Fitting an antibody to a Xanthomonadaceae HMA domain

A helical arginine stands out in this site, meeting the starting antibody through both a salt bridge and nonpolar packing. It belongs to the target, an HMA domain-containing protein from Xanthomonadaceae. All structures and binding outcomes here are computed, and none has been measured.

Target sequence: MEFHIRIAGPRVEVEAIKRRLLDLDPAGLVDLDADSGVLRVSTLAQPAELAGVLAAVGHPVAQRDIELQPSVCCGGCSG

Starting antibody Fv: VH: QVQLVQSGAEVKKPGASVKVSCKAFGYTFIYHIMHWVRQAPGQGLEWVGWILPYIGRANYAQKFQGRVTMTRDTSISTAYMELSRLRSDDTAVYYCAREDKSGESLDIWGQGTMVTVSS VL: DIQMTQSPSSVSASVGDRVTIACRASESIDSYLNWYQQRPGKAPQLLIYAASNLESGVPSRFSGSGSGTDFTLTINSLQPEDFATYYCQQFLKSPWTFGGGTKLEIK

Backbone model:
């Protein structure tokens, strides 16, 4: 699943977030879109666990602010 | 002043359980991961696990899986570690230690809690 | 798990000496390594984080170097208060693991 998180406030320590995500989900990916200020996270971790990681680096967010992105469906999808 | 204050020494019999507390002062408790590290007499440091205080999710070293439970009470800024089915080789000083905001180090340590397991 | 191996396990040195302590990781940990000092009867204290950065308040006679698998803590001009045990610790991934420690005795 892919999540987008709008980070309000100053700088985000993307590497610290990534290391903690990897503890929860070794296949997880984290990227900060510098243009939009949106953190993009691909993970099997739950939204509550993502909120916990963000809080641990000083950036608490509500779970509803962790926006699940639609999946891209290949073949078998209709309309 | 940032500090961690732990509960006092405990003496337990084999098969019992112990619950150690760690109260945080001077910082926002839920914004830092809390680790537990133990040290048997004359031995090195052994990582037990960590807890995300914001949500209460914990992660344990495999050696302790099934015997350790880490919890917290955010209303009193206190973390807990409970170790069950104690045996003599669990005799150690148990430390809580705060992870810094950058996620790089254990920058503040509690004073340690001696747990002695003897028949 | 990432195993951390320290050498030597103990060392005896005189005030003013230069002492070097080695730490080796079982796999590459980039620069994700810390050094702690533990004086007798006390909790550990952070000395160096991320291989080479001195924690605030740590004397400049302490330095760290290395990356990948091989790391070194160096104490230049050893002082009496440096009598302690030193631990390396990786923070790349859980479980965070410590080296076995190096006990430094000052003669």
């Amino acid at each position: 699943m892919e999540f987008h998180i709008r980070i309000a406030g100053p700088r985000v320590e993307v590497e610290a977030i990534k290391r903690r995500l990897l503890d929860l989900d070794p296949a997880g990916l984290v990227d900060l879109d510098a243009d939009s200020g949106v953190l993009r996270v691909s993970t099997l971790a739950q939204p509550a666990e993502l909120a916990g990681v963000l809080a641990a680096v000083g950036h608490p967010v509500a779970q509803r602010d962790i926006e699940l992105q639609p999946s891209v469906c290949c073949g078998g999808c209709s309309g | 002043q940032v500090q961690l204050v732990q509960s006092g020494a405990e003496v337990k019999k084999p098969g019992a359980s112990v619950k150690v507390s760690c109260k945080a002062f001077g910082y926002t408790f839920i914004y830092h991961i809390m680790h537990w590290v133990r040290q048997a007499p004359g031995q090195g440091l052994e990582w037990v696990g960590w807890i995300l205080p914001y949500i209460g999710r914990a992660n344990y070293a495999q050696k302790f899986q099934g015997r350790v439970t880490m919890t917290r009470d955010t209303s009193i800024s206190t973390a807990y570690m409970e170790l069950s089915r104690l045996r003599s080789d669990d005799t150690a000083v148990y430390y809580c230690a705060r992870e810094d905001k950058s996620g790089e180090s254990l920058d503040i340590w509690g004073q340690g809690t001696m747990v002695t397991v003897s028949s | 798990d990432i195993q951390m191996t320290q050498s030597p396990s103990s060392v005896s040195a005189s005030v003013g000496d230069r002492v070097t302590i080695a730490c080796r990781a079982s796999e590459s940990i980039d620069s994700y390594l810390n050094w702690y000092q533990q004086r007798p009867g006390k909790a550990p204290q952070l000395l160096i984080y991320a291989a080479s950065n001195l924690e605030s308040g740590v004397p400049s006679r302490f330095s760290g170097s290395g990356s990948g698998t091989d790391f070194t803590l160096t104490i230049n001009s050893l002082q009496p208060e440096d009598f302690a045990t030193y631990y390396c610790q990786q923070f790349l991934k859980s479980p965070w693991t410590f080296g076995g420690g190096t006990k430094l005795e000052i003669k």

Antibody residues are marked HC (heavy chain) or LC (light chain), and unmarked residues are the target's. Numbering is sequential along each chain. The arginine is R20, which pairs with HC E99 and rests against HC I33 and LC W96.

Trial 1. What does LC L92P, in CDR-L3, do to the starting design?

Prediction: It is expected to weaken binding. The leucine only grazes target R19, yet with proline the antibody cannot be placed reliably. Proline restricts the backbone, so it may disturb a loop in which LC F91 meets R19 and LC S94 hydrogen-bonds to D23.

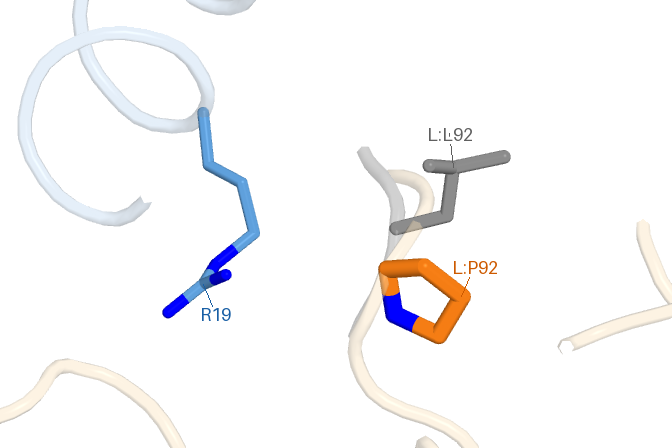
LC L92P near target R19, with the old side chain gray, the new one orange and target residues blue. Throughout, dashed lines are the polar contacts of just the one model drawn; the text goes by what most predictions agree on, which may be fewer bonds.

Trial 2. How does the starting design respond to HC W50T together with LC L92Y?

Prediction: The pair is predicted to destabilize the complex greatly. HC W50, in CDR-H2, lies against target D23, while LC L92 brushes R19. The variant has no dependable binding geometry. Losing the broad tryptophan ring is a plausible cause, but the tyrosine could also contribute.

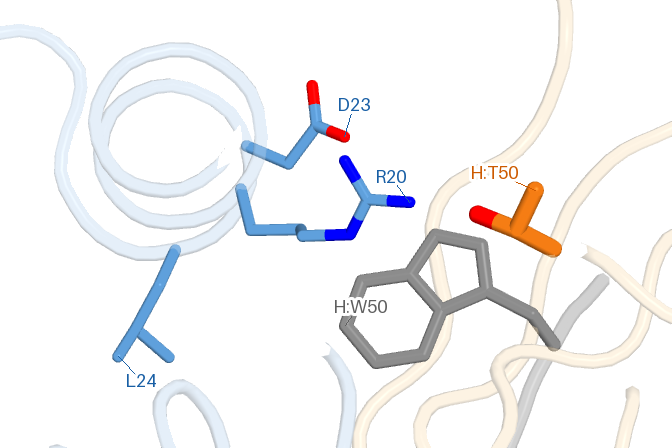
HC W50T with target R20, D23 and L24.

Trial 3. What follows from HC I33A in CDR-H1?

Prediction: This replacement is predicted to strengthen binding over the start. Isoleucine presses on target R20 and A56, which alanine hardly reaches, but HC W50 and HC L52 now both pack against R20. Trimming the branched side chain may let these neighbors settle around the arginine. This becomes the best design so far.

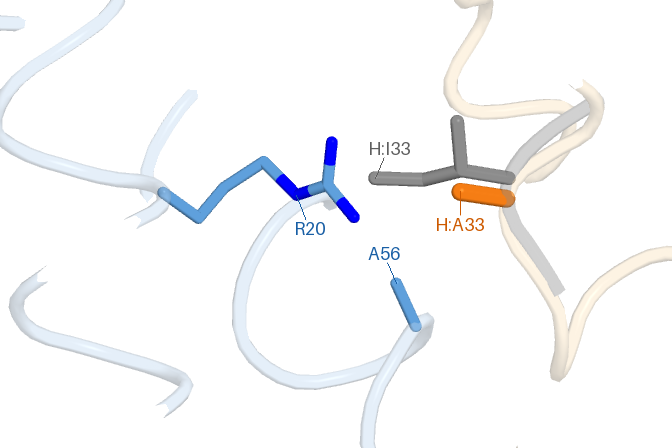
HC I33A with target R20 and A56.

Trial 4. With HC A33 in place, what does HC K101Q do in CDR-H3?

Prediction: It boosts predicted binding. Lysine skims target E13, A56 and V57, whereas glutamine settles against V57 and G58, where a helix gives way to a loop. A shorter, neutral side chain probably suits this uncharged patch. The best design so far now carries HC I33A and HC K101Q.

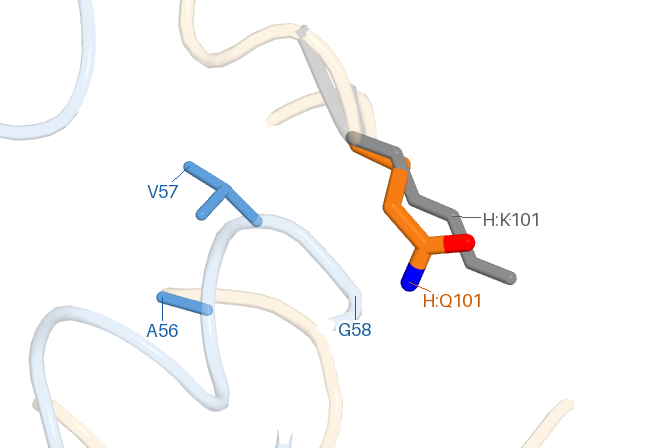
HC K101Q with target A56, V57 and G58.

Trial 5. How does LC L92G compare with that design?

Prediction: The computed effect is negative, and leucine stays. Its light touch on target R19 gives way to no lasting contact. Glycine loosens a backbone while proline stiffens it, so the two results suggest that this position matters through the shape of CDR-L3.

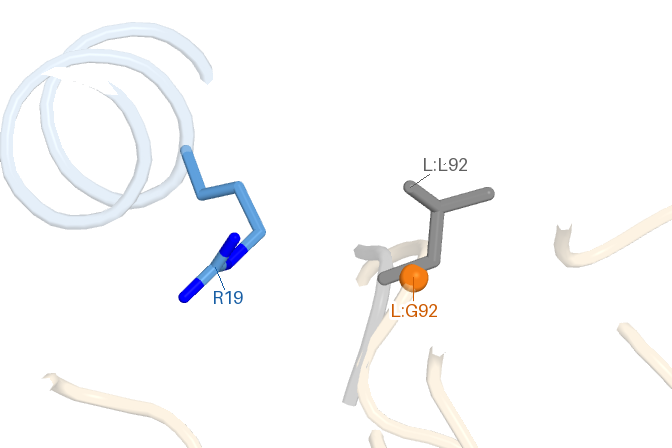
LC L92G beside target R19.

Trial 6. What happens with HC Y54V in CDR-H2?

Prediction: Binding is predicted to diminish sharply, so tyrosine is kept. Its ring covers target A51, G52 and A55, and with valine no convincing arrangement emerges. These small residues leave a flat stretch of helix that a ring can lie along and that valine is probably too short to span.

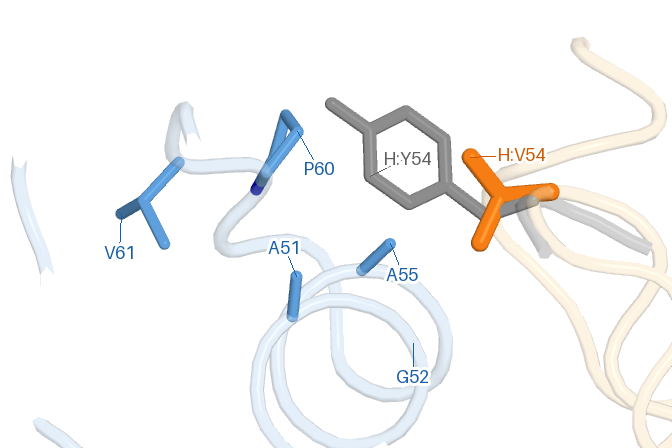
HC Y54V with target A51, G52, A55, P60 and V61.

Trial 7. Does HC Q101Y change how the best design so far fares?

Prediction: It is expected to weaken binding greatly, and glutamine remains. Tyrosine retains the packing against target G58 but gives up that against V57. The rigid ring may be unable to tuck against the helix end as flexible glutamine does.

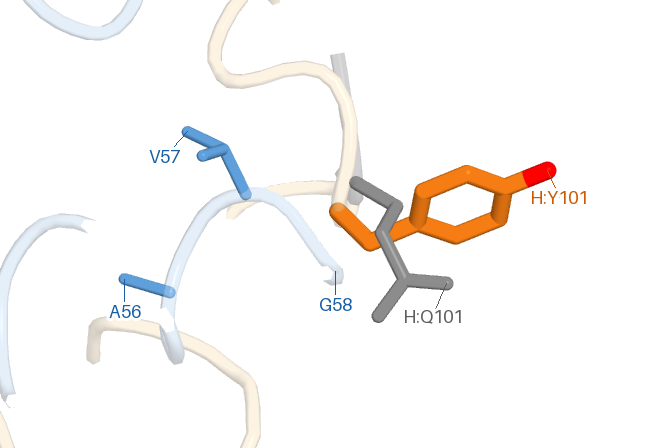
HC Q101Y with target A56, V57 and G58.

Trial 8. What is the effect of combining HC A33L and HC I55L?

Prediction: The modelled effect is strongly negative, and neither is adopted. Beforehand, HC A33 scarcely reaches target R20 and A56, and HC I55, in CDR-H2, rests on A48, E49 and G52. Afterward, the antibody's placement is uncertain. Leucine might refill the space near R20 that alanine opens, or fit the helix less well than isoleucine, but the trial cannot separate these causes.

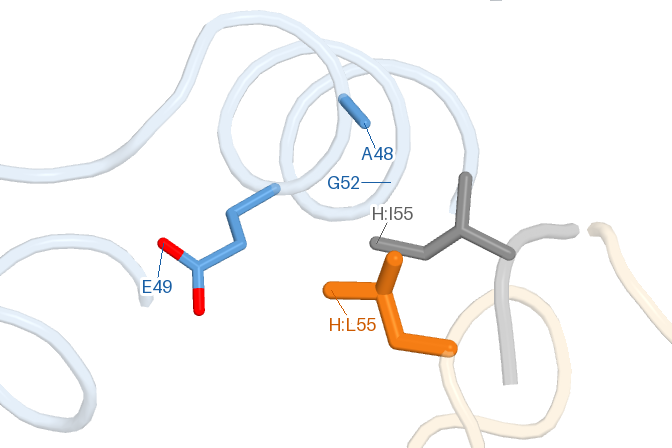
HC I55L with target A48, E49 and G52.

Trial 9. What do HC I30T and HC M34T do together in CDR-H1?

Prediction: They leave predicted binding essentially unchanged and are not carried forward. Either side chain at HC position 30 just brushes target A55, and neither at HC position 34 holds a target contact, which may explain the tolerance. HC Q101 stops packing against G58, apparently at little cost.

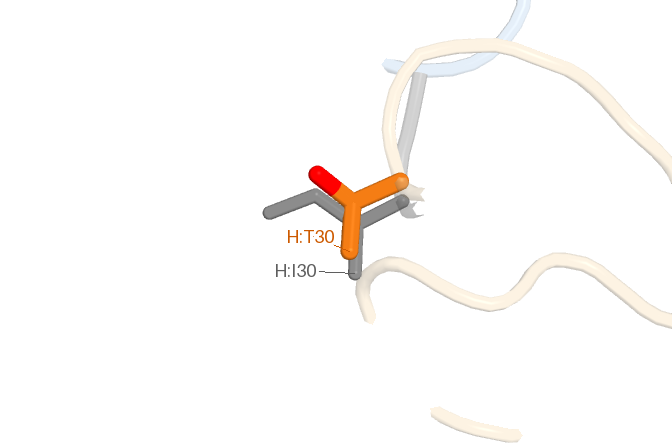
HC I30T, with no target residue near enough to draw.

Trial 10. How does HC G103R, in CDR-H3, affect the complex?

Prediction: It is predicted to destabilize it severely, so glycine stays. The glycine backbone hydrogen-bonds to target R19, and the variant yields no trustworthy bound structure. Such a close approach probably leaves little room for a long side chain, especially one sharing the positive charge of R19.

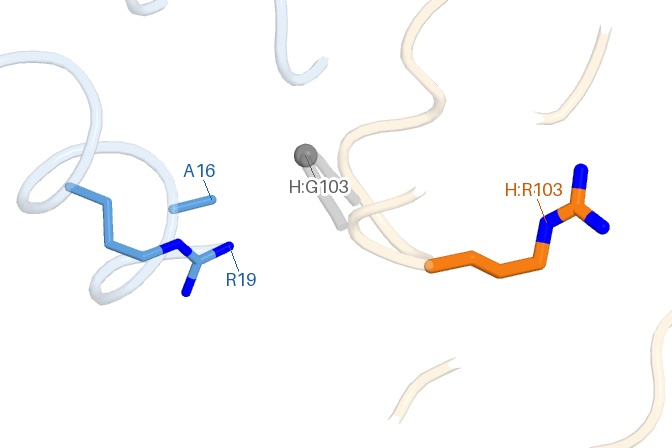
HC G103R laid onto the earlier design's pose, with target A16 and R19.

Trial 11. What comes of HC Q101W?

Prediction: Computed binding diminishes steeply, and the replacement is dropped. Glutamine lies against target V57 and G58, while the tryptophan variant cannot be positioned with confidence. Together with the tyrosine result, this suggests that large aromatic rings fit poorly here.

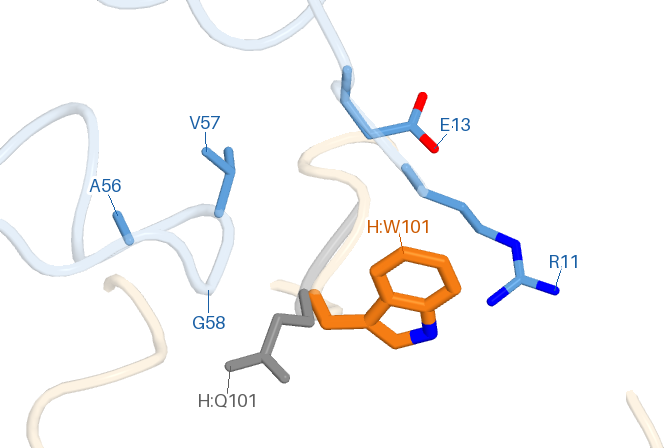
HC Q101W with target R11, E13, A56, V57 and G58.

Trial 12. How do HC W50N and HC R57K fare together in CDR-H2?

Prediction: They are expected to weaken binding greatly, and both are set aside. In the best design so far, HC W50 contacts target R20, D23 and L24 and hydrogen-bonds to D23. HC R57 lies against L24 and E49, forming a salt bridge with the latter. The variant's contacts cannot be read reliably. Asparagine lacks the ring surface, and lysine keeps the charge without arginine's flat guanidinium group, so either could be responsible.

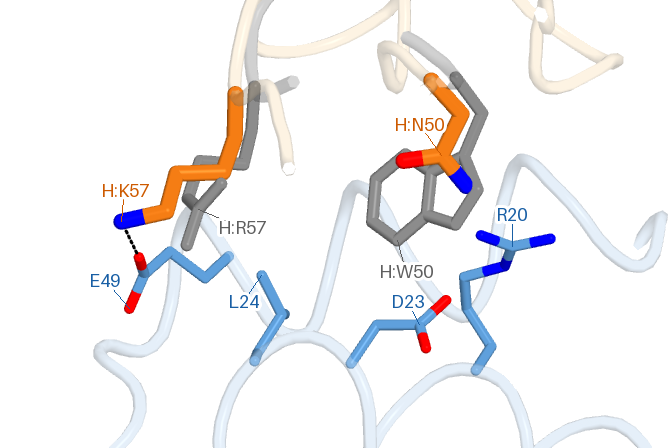
HC W50N and HC R57K with target R20, D23, L24 and E49.

Trial 13. What does HC R57N do alone?

Prediction: Its predicted effect is negative, so arginine is retained. Asparagine makes only glancing contact with target L24 and E49, and the salt bridge disappears. HC I55 also loses its packing against E49 and G52. Arginine's reach and charge therefore seem to help hold this part of the loop to the helix.

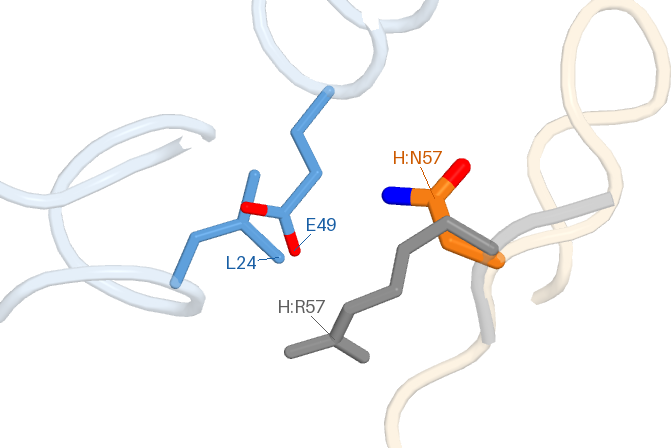
HC R57N with target L24 and E49.

Trial 14. What results from HC Y54H?

Prediction: It is predicted to diminish binding and is not kept. Histidine preserves tyrosine's packing against target A51 and A55 but not G52, and HC Q101 comes away from G58. The setback is smaller than with valine, which suggests that a small ring covers this flat patch in part and a larger one more fully.

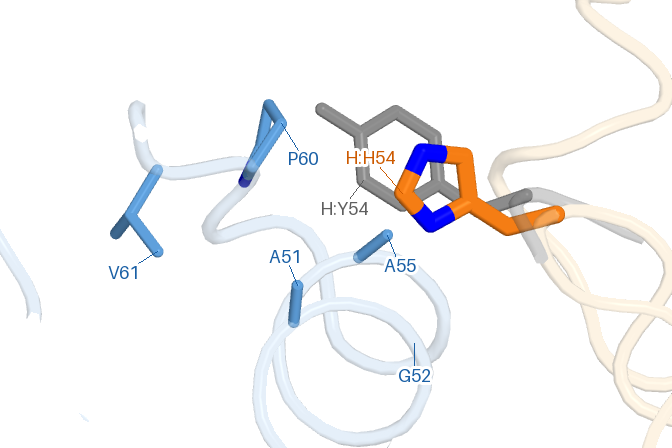
HC Y54H with target A51, G52, A55, P60 and V61.

Trial 15. What happens when HC S102R and HC E104T are combined in CDR-H3?

Prediction: The pair is expected to boost binding, and both are kept. Before and after, HC position 102 only grazes target E13, A16 and R19, and HC position 104 grazes R19, so the contacts do not explain the gain. Adding positive charge near E13 might help, but neither replacement can be credited alone.

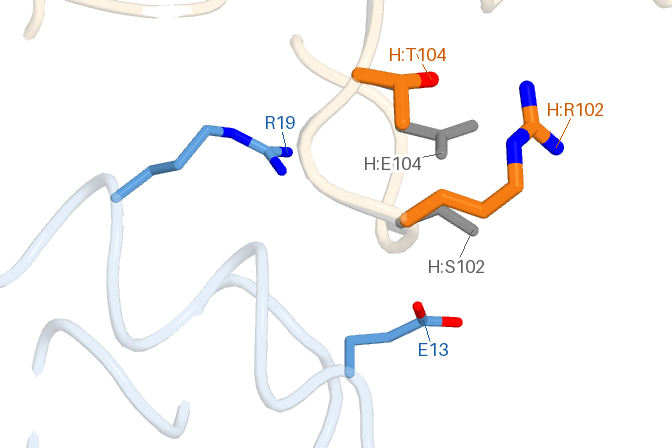
HC S102R and HC E104T with target E13 and R19.

The best design overall carries HC I33A, HC K101Q, HC S102R and HC E104T. Its interface is modelled with confidence, and it is predicted to bind far better than the start.

Final antibody Fv: VH: QVQLVQSGAEVKKPGASVKVSCKAFGYTFIYHAMHWVRQAPGQGLEWVGWILPYIGRANYAQKFQGRVTMTRDTSISTAYMELSRLRSDDTAVYYCAREDQRGTSLDIWGQGTMVTVSS VL: DIQMTQSPSSVSASVGDRVTIACRASESIDSYLNWYQQRPGKAPQLLIYAASNLESGVPSRFSGSGSGTDFTLTINSLQPEDFATYYCQQFLKSPWTFGGGTKLEIK

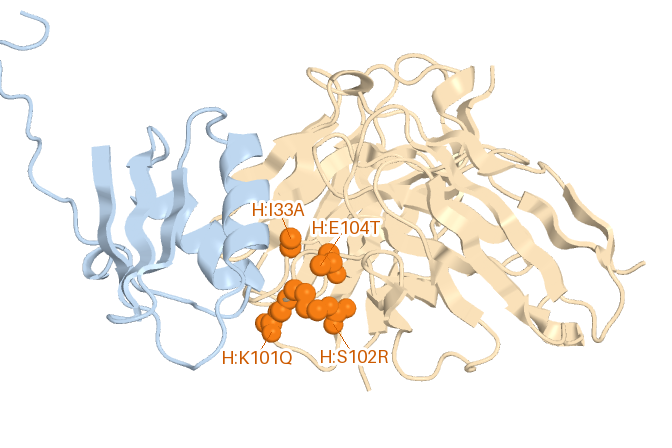
The whole final complex, with the target pale blue, the antibody pale orange and side chains that differ from the start as orange spheres.

Around target R20, the predictions favor an acidic partner at HC E99, packing from HC W50 and HC L52, and a small side chain at HC position 33. Nearby, D23 takes hydrogen bonds from HC W50 and LC S94, while R19 meets the rings of LC Y32 and LC F91 and the backbone of HC G103. Of these antibody positions, only HC 33 and HC 103 are tested singly.

Along the stretch from target A48 to V61, the predictions favor a broad ring at HC Y54 over A51, G52 and A55, a long positive side chain at HC R57 for E49, and neutral, flexible HC Q101 against V57. HC I55 and HC Y31 add packing, and HC R102 with HC T104 is favored as a pair.

The predictions argue against large aromatics at HC position 101, arginine at HC position 103, smaller side chains at HC positions 54 and 57, and proline or glycine at LC position 92. Shrinking HC W50 also looks risky, although that evidence comes only from paired replacements.